Mutating a nanobody against an alpha-macroglobulin-like TED domain

The starting design is a 116-residue nanobody that sits against a partly helical surface of the TED domain of a tetrapod alpha-macroglobulin-like protein. All structures and outcomes described here come from computation, and none has been measured.

Target: MMGAALQNIDRLLAMPHGCGEQNMVRFAPNIYIQQYLEKSGQLTPEIRDKAQGFLKSGYQRELKYKHDDGSYSAFGKSDATGNTWLTAFVVKCFGQARPYIFIDQQHIEDALKWLQQHQMESGCFQSVGKLLNNALQV

Starting nanobody: EVQLVESGGGLVQAGGSLRLSCAASGSDVSKVGIGWYRQAPGKQRVVVASIYSGGSTEYSNSVKGRFTISRDNAKNTVYLQMNSLKPEDTAVYYCWLQSAGVKAYWGQGTQVTVSS

The predicted pose of the binder on its target:
Amino acid sequence: MMGAALQNIDRLLAMPHGCGEQNMVRFAPNIYIQQYLEKSGQLTPEIRDKAQGFLKSGYQRELKYKHDDGSYSAFGKSDATGNTWLTAFVVKCFGQARPYIFIDQQHIEDALKWLQQHQMESGCFQSVGKLLNNALQV
Amino acid sequence: EVQLVESGGGLVQAGGSLRLSCAASGSDVSKVGIGWYRQAPGKQRVVVASIYSGGSTEYSNSVKGRFTISRDNAKNTVYLQMNSLKPEDTAVYYCWLQSAGVKAYWGQGTQVTVSS
């Protein structure tokens, strides 16, 4: 039995907005809700097109927060440097969105290169790097 | 490993039609973004048509109304029906696939030549 929070779940689809962090936090549900509705046989063309539109808008908006070195931050180039957490989150979300919208591969590659260059010393960050690669593969 | 094999290209007169096929292996075409880009000699590649998980499609303005992308999930194959072909459609057409994750895939390409 689905709980009350899952009824009318398509109303949770929403236009991403805000700074680089807020935009991505609002971007991700559009992927997960679409995946849920798809697997449960409830994805209508209307809901699919709505989710796709929100993903496209959120993707384009997030690019405004991209630095020249491929990283992302809450306020983009107004920040002195990219943010490791946000850049990794962008890669994860863009990778998850690729079945649903066009994602220019260069953005993912630029971000991964930046993350590799900013990995922490020793095995903890090496393990995170491998996890990011493995977790983003289907 | 994901492999994409294009076929169906050739020489055709302006106003004619061709149907391109992209047979995929190693990935389920119903669960990915998959489509076509083309590259004319001396030019940058451009995305022409795409179909996504759930069936939504997108077309570049230059081919809207003339090209149709479709998917046969049972054959794990994507098609590009190209009608009302023009000389500017002359290019190598590549199938591309983007699955969830960081890796994208491309085929070897099939030549389409449209003579006037």

Residues are numbered sequentially along each chain, not by an antibody scheme. The site centres on the target's R98 and the loop that follows, P99 to I103. The nanobody's V47, Y52 and W96 lie against target F102, while CDR2 reaches target E38, R48, Q52 and K56. In CDR3, Q98 hydrogen-bonds to the target backbone, and V102 rests on target I108, L112 and L136. Each trial mutates the best nanobody so far, called the parent, and is compared with it.

Trial 1. G55I with G101R is predicted to diminish binding sharply. In the parent, G55 in CDR2 only grazes target R48, while G101 in CDR3 makes backbone hydrogen bonds with target G95 and R98. The variant cannot be placed reliably. Such a close backbone approach may leave little room for arginine, though either mutation could be responsible.

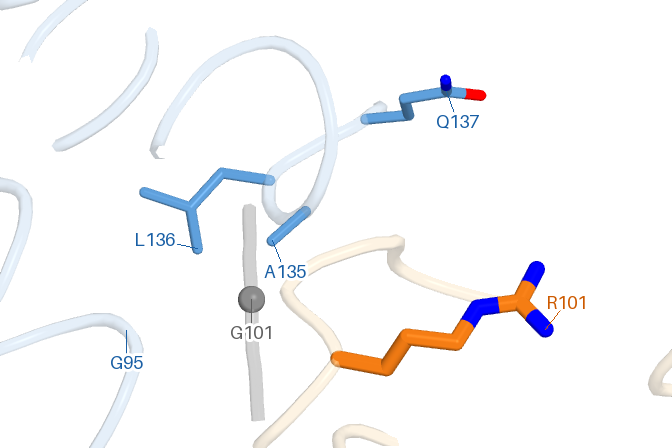
G101R near target G95 and L136, with the old side chain gray, the new one orange and target residues blue, as in all close-ups. Throughout, dashed lines are the polar contacts of just the one model drawn; only those that persist from model to model count as bonds in the text.

Trial 2. With A100Y and G101F, predicted affinity decreases. The new tyrosine keeps alanine's contact with target P99 and adds target Q96. Nanobody F101, however, exchanges the hydrogen bonds to target G95 and R98 for a backbone bond to L136. The CDR3 tip seems to shift to accommodate the rings, and the new contacts apparently do not compensate.

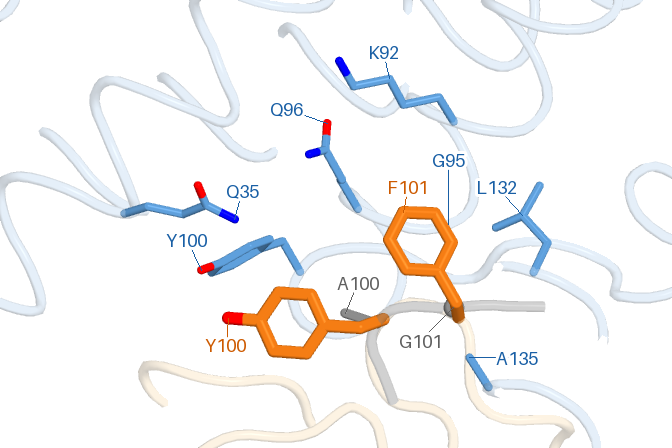
G101F and A100Y near target K92, G95 and Q96.

Trial 3. Q98V and A100G, both in CDR3, bring a large decrease in predicted affinity. No dependable pose emerges. The parent's Q98 hydrogen-bonds to the backbone of target R98, I101 and I103, which valine's short, nonpolar side chain cannot do. Glycine also removes the methyl group lying on target P99 and may loosen the nanobody loop.

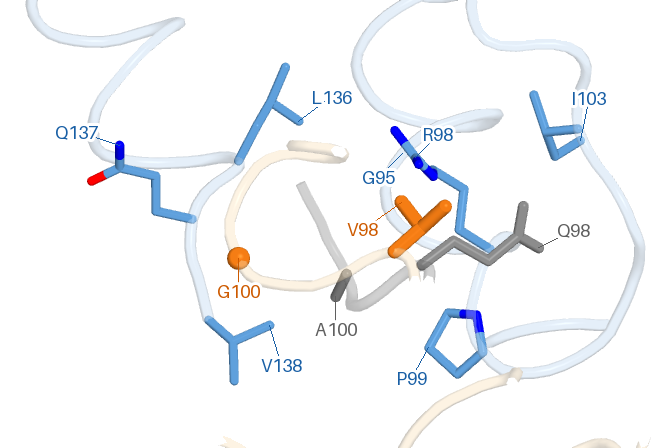
Q98V and A100G laid onto the parent's pose, near target R98, P99 and I103.

Trial 4. Combining V32W with G101Y is predicted to diminish binding greatly. V32 in CDR1 only brushes target P99, and G101 lies backbone to backbone with target G95. Both become large aromatics, so crowding is plausible, but the modelled complex is too uncertain to locate it.

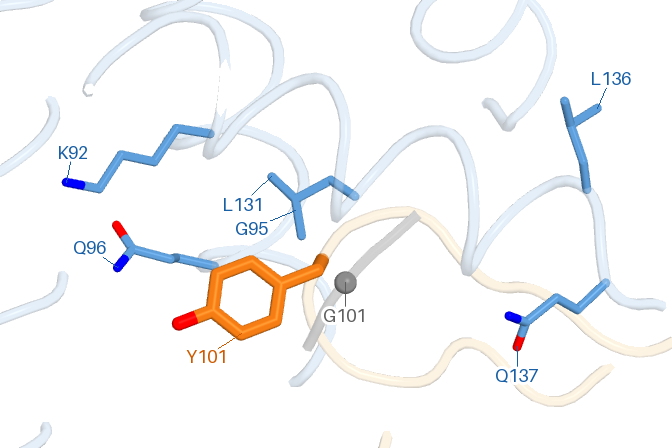
G101Y near target K92, G95 and Q96.

Trial 5. Y52F with E58D is predicted to boost binding, and the variant becomes the parent. In CDR2, F52 still covers target P99 through F102, although the hydrogen bond to the F102 backbone is gone. The ring therefore appears to matter more than the hydroxyl. The shorter D58 preserves the salt bridge to target K56, and nanobody A104 gains a backbone hydrogen bond to target Q105. These modest changes do not show which mutation helps.

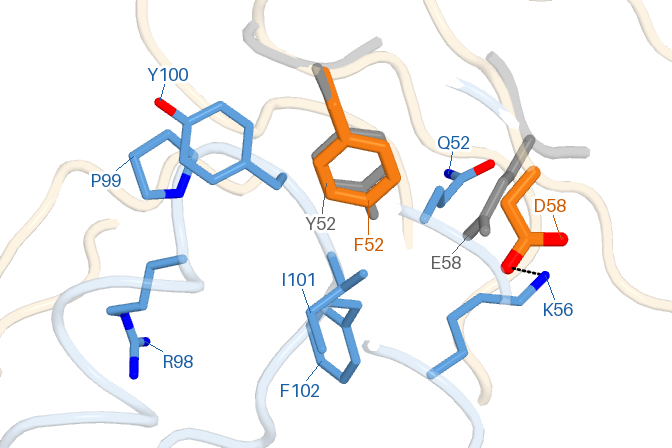
Y52F and E58D with target Q52, K56 and P99 through F102.

Trial 6. Predicted affinity increases with S53R and G54T, which are both carried forward. Arginine turns serine's hydrogen bond to target E38 into a salt bridge and keeps the backbone bond to target P99. Threonine gives up glycine's backbone bond to target R48 but packs against target L43, R48 and Y100. Nanobody W106 also meets target Q105. Charge pairing and a better-filled surface beside CDR2 may both contribute.

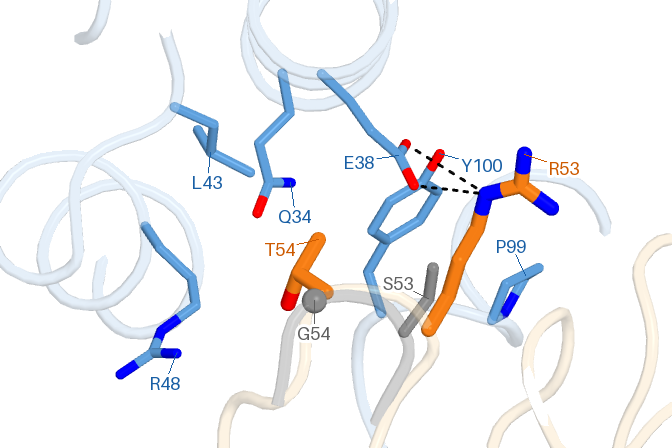
S53R and G54T among target E38, L43, R48 and Y100.

Trial 7. R53Q and S56G together increase predicted affinity, giving a new parent. Glutamine replaces the salt bridge with hydrogen bonds to target E38 and Y100, so a positive charge is evidently not essential here. Glycine largely gives up serine's contact with target R48, and nanobody W106 leaves target Q105. However, nanobody F52 now packs on target Q52, the T57 backbone hydrogen-bonds to that same glutamine, and D58 lies against target K56. Removing the serine side chain may let CDR2 settle closer.

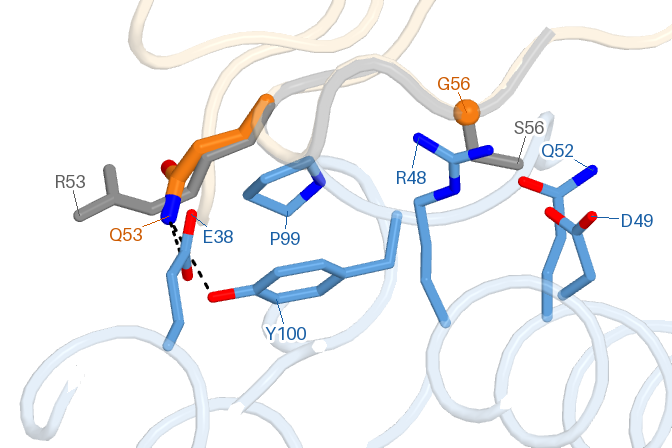
R53Q and S56G near target E38, R48, Q52 and Y100.

Trial 8. G33W with K103V is predicted to diminish binding severely, and no trustworthy complex is obtained. G33 in CDR1 sits at the edge of contact with target R98 and P99, where tryptophan may not fit. Nanobody K103 bonds to target R98 through its backbone, which valine retains, although a branched side chain could alter the shape of CDR3.

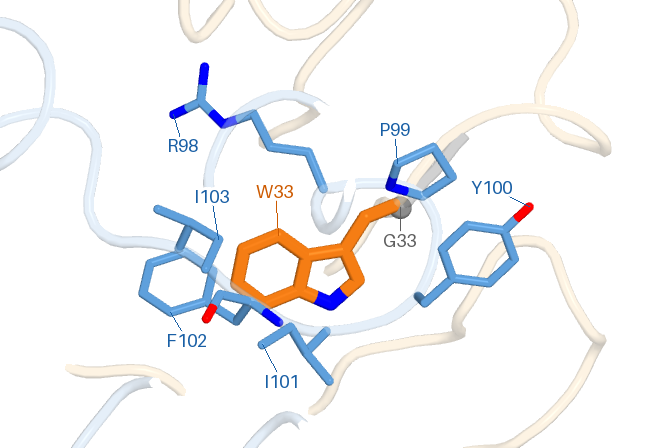
G33W laid onto the parent's pose, beside target R98 through I103.

Trial 9. Predicted affinity decreases steeply with D58I and A100L. Isoleucine cannot form aspartate's salt bridge with target K56, and leucine adds bulk where alanine meets target P99. With the variant's placement unresolved, the lost charge pair is a reasonable but unproven explanation.

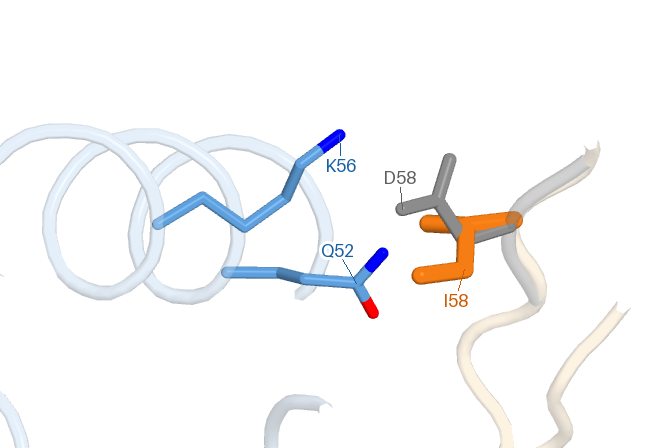
D58I laid onto the parent's pose, near target Q52 and K56.

Trial 10. Q53W and A104E are predicted to diminish binding considerably. Tryptophan keeps the hydrogen bonds to target E38 and P99 but loses the one to target Y100, and nanobody F52 and T57 lose their contacts with target Q52. In CDR3, E104 gains a salt bridge to target R98 while approaching the like-charged target E109. Repulsion there, or a disturbed CDR2, may outweigh the new bridge.

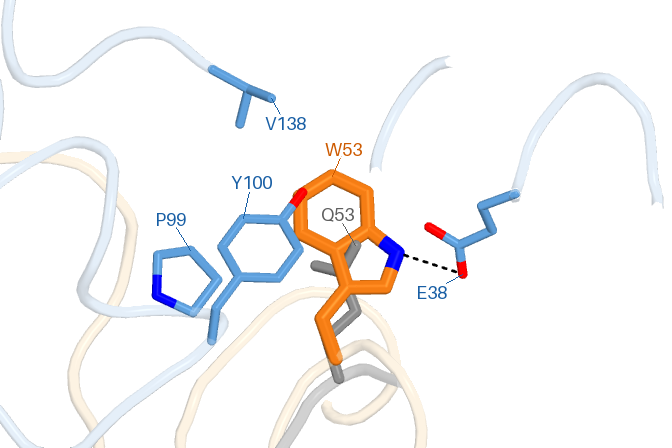
Q53W beside target E38, P99 and Y100.

Trial 11. The pair T54I and V102G produces a large fall in predicted affinity. Glycine strips away the hydrophobic side chain that rests on target I108 and L112. Isoleucine puts a larger, nonpolar group where threonine fits among target Q34, L43, R48 and Y100. Either could be costly, and there is no credible pose to distinguish them.

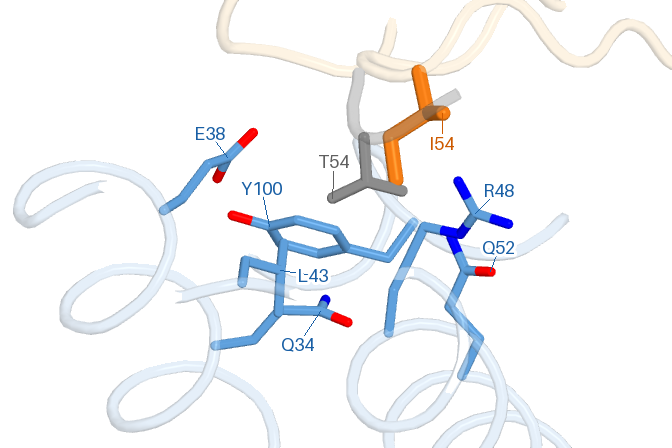
T54I among target Q34, L43, R48 and Y100.

Trial 12. D58G with Q98R is predicted to diminish binding drastically, leaving the nanobody's position uncertain. Glycine removes the acid that pairs with target K56. Arginine can donate hydrogen bonds, but it is longer than the glutamine that fits the target backbone and would bring positive charge near target R98. Polarity alone may not suffice at nanobody position 98.

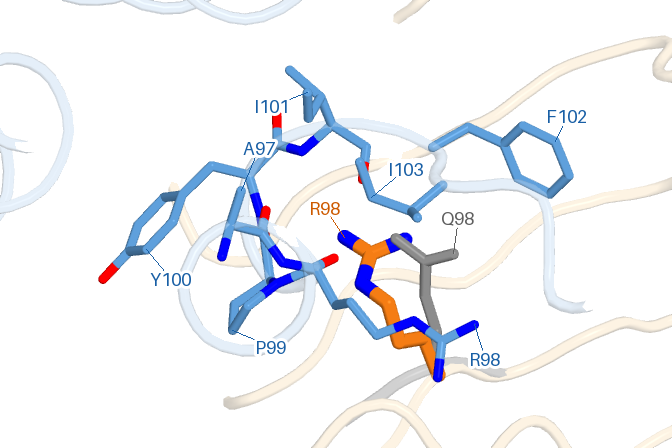
Q98R laid onto the parent's pose, beside target R98, I101 and I103.

Trial 13. With F52W and G101R, predicted affinity decreases sharply. W52 still covers target P99 through F102, but both it and nanobody T57 lose their contacts with target Q52. Nanobody R101 touches target V138 and lacks glycine's backbone bond to target G95. Despite new hydrogen bonds from nanobody D58 and S99, the larger residues seem to unsettle both loops.

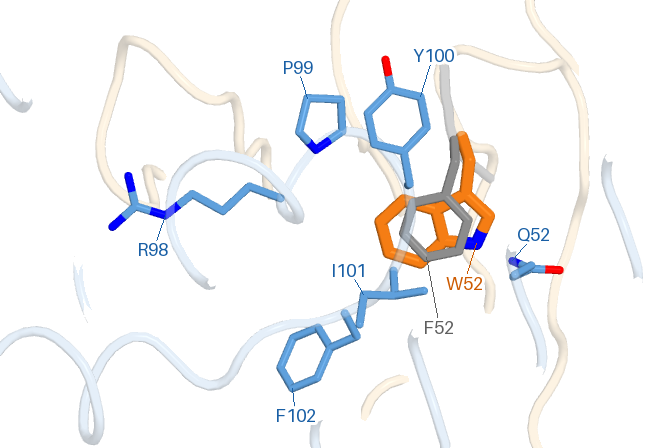
F52W with target Q52 and P99 through F102.

Trial 14. G56W and G101W are predicted to diminish binding greatly. Both tryptophans find partners: W56 lies on target R48, D49 and Q52, and W101 on target K92, Q96 and L131. Yet the backbone bond to target G95 disappears, nanobody V102 loses its hold on target Q105 and L112, and nanobody F52 leaves target Q52. The added surface appears to come at the expense of the existing fit.

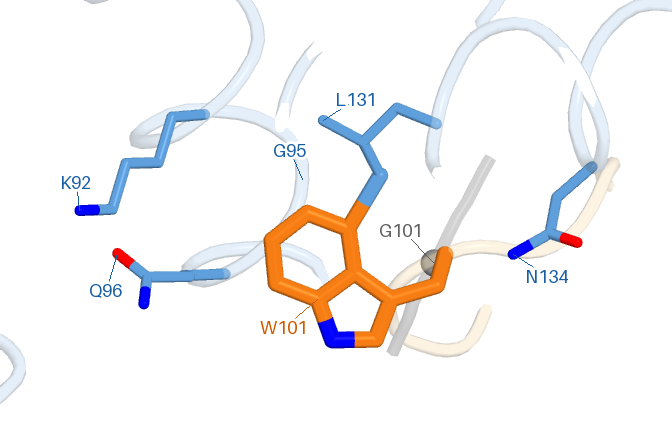
G101W near target K92, G95, Q96 and L131.

Trial 15. A large decrease in predicted affinity follows K31L with Q53W. Position 31 in CDR1 scarcely reaches target P99 with either side chain. W53 stays on target P99 and Y100 but lacks glutamine's hydrogen bonds to target E38 and Y100. Together with trial 10, this suggests that tryptophan suits this partly polar site poorly, although it is never tested alone.

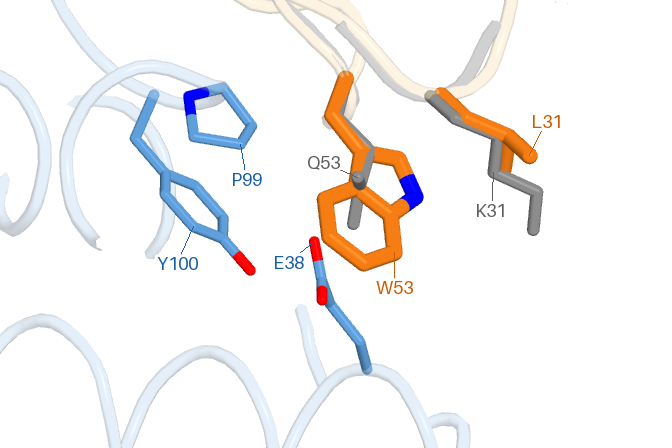
Q53W and K31L near target E38, P99 and Y100.

Trial 16. S50T with S99I is predicted to diminish binding substantially. Position 50 in CDR2 remains at the fringe of target F102. In CDR3, S99 only skims target G95 and R98, whereas isoleucine packs on target V138. Nanobody Y37 gains contact with target F102 as Q98 loses it, and D58 packs less closely on target K56. These small shifts do not readily explain so large an effect.

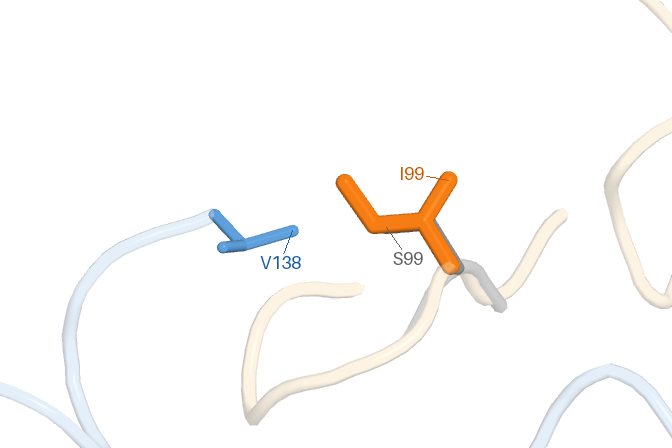
S99I beside target V138.

Trial 17. Predicted affinity decreases heavily with G33D and Q98I. Isoleucine, like valine earlier, has no side-chain amide to bond with the backbone of target R98, I101 and I103. Aspartate adds size and charge beside target R98 and P99, where space may be tight. No convincing arrangement of the complex is found, so both explanations remain inferences.

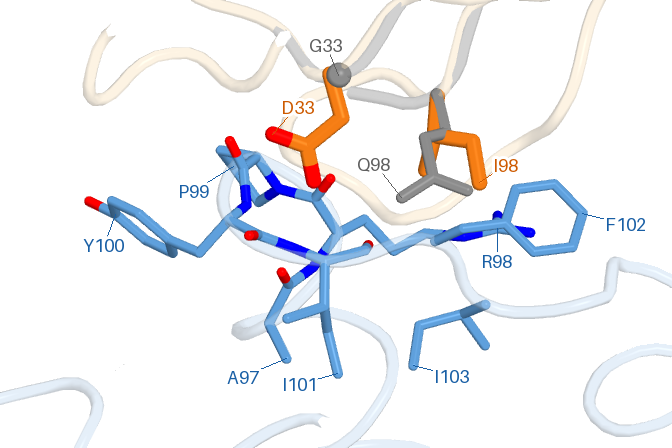
Q98I and G33D laid onto the parent's pose, near target R98, P99 and I103.

The best design is the parent established in trial 7, which differs from the start by Y52F, S53Q, G54T, S56G and E58D, all in CDR2. Its predicted affinity is far higher than that of the starting design, and its interface is modelled with confidence.

Final nanobody: EVQLVESGGGLVQAGGSLRLSCAASGSDVSKVGIGWYRQAPGKQRVVVASIFQTGGTDYSNSVKGRFTISRDNAKNTVYLQMNSLKPEDTAVYYCWLQSAGVKAYWGQGTQVTVSS

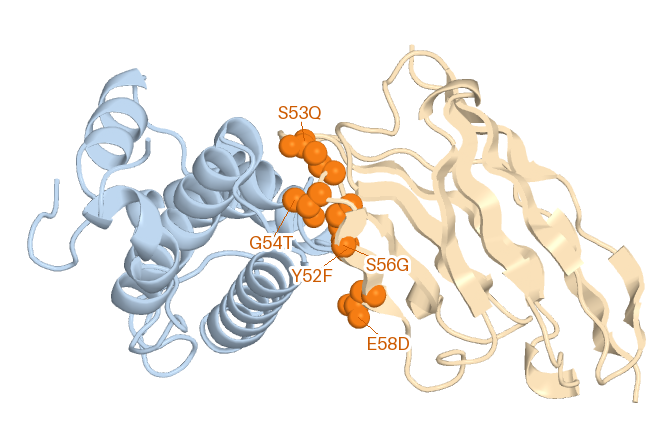
The whole final complex, with the target pale blue, the nanobody pale orange and side chains that differ from the start as orange spheres.

The predictions favor a binder that fits closely around the target's R98 to I103 segment. Nanobody F52 supplies an aromatic ring across it, V47 and W96 give hydrophobic cover to target F102, and Q98 offers an amide to its backbone. In CDR2, the preferred combination is glutamine at 53 for target E38 and Y100, compact threonine at 54 near target L43 and R48, glycine at 56, and an acid at 58 for target K56. In CDR3, the models favor alanine at 100 on target P99, glycine at 101 against target G95, and a hydrophobic residue such as valine at 102 for target I108 and L112.

Because mutations come in pairs, these preferences are inferred from patterns. The predictions argue against enlarging nanobody G33 or G101, replacing Q98, removing the acid at 58, or placing tryptophan at 52, 53 or 56. On this target, they favor preserving backbone hydrogen bonds and a snug fit over adding bulk.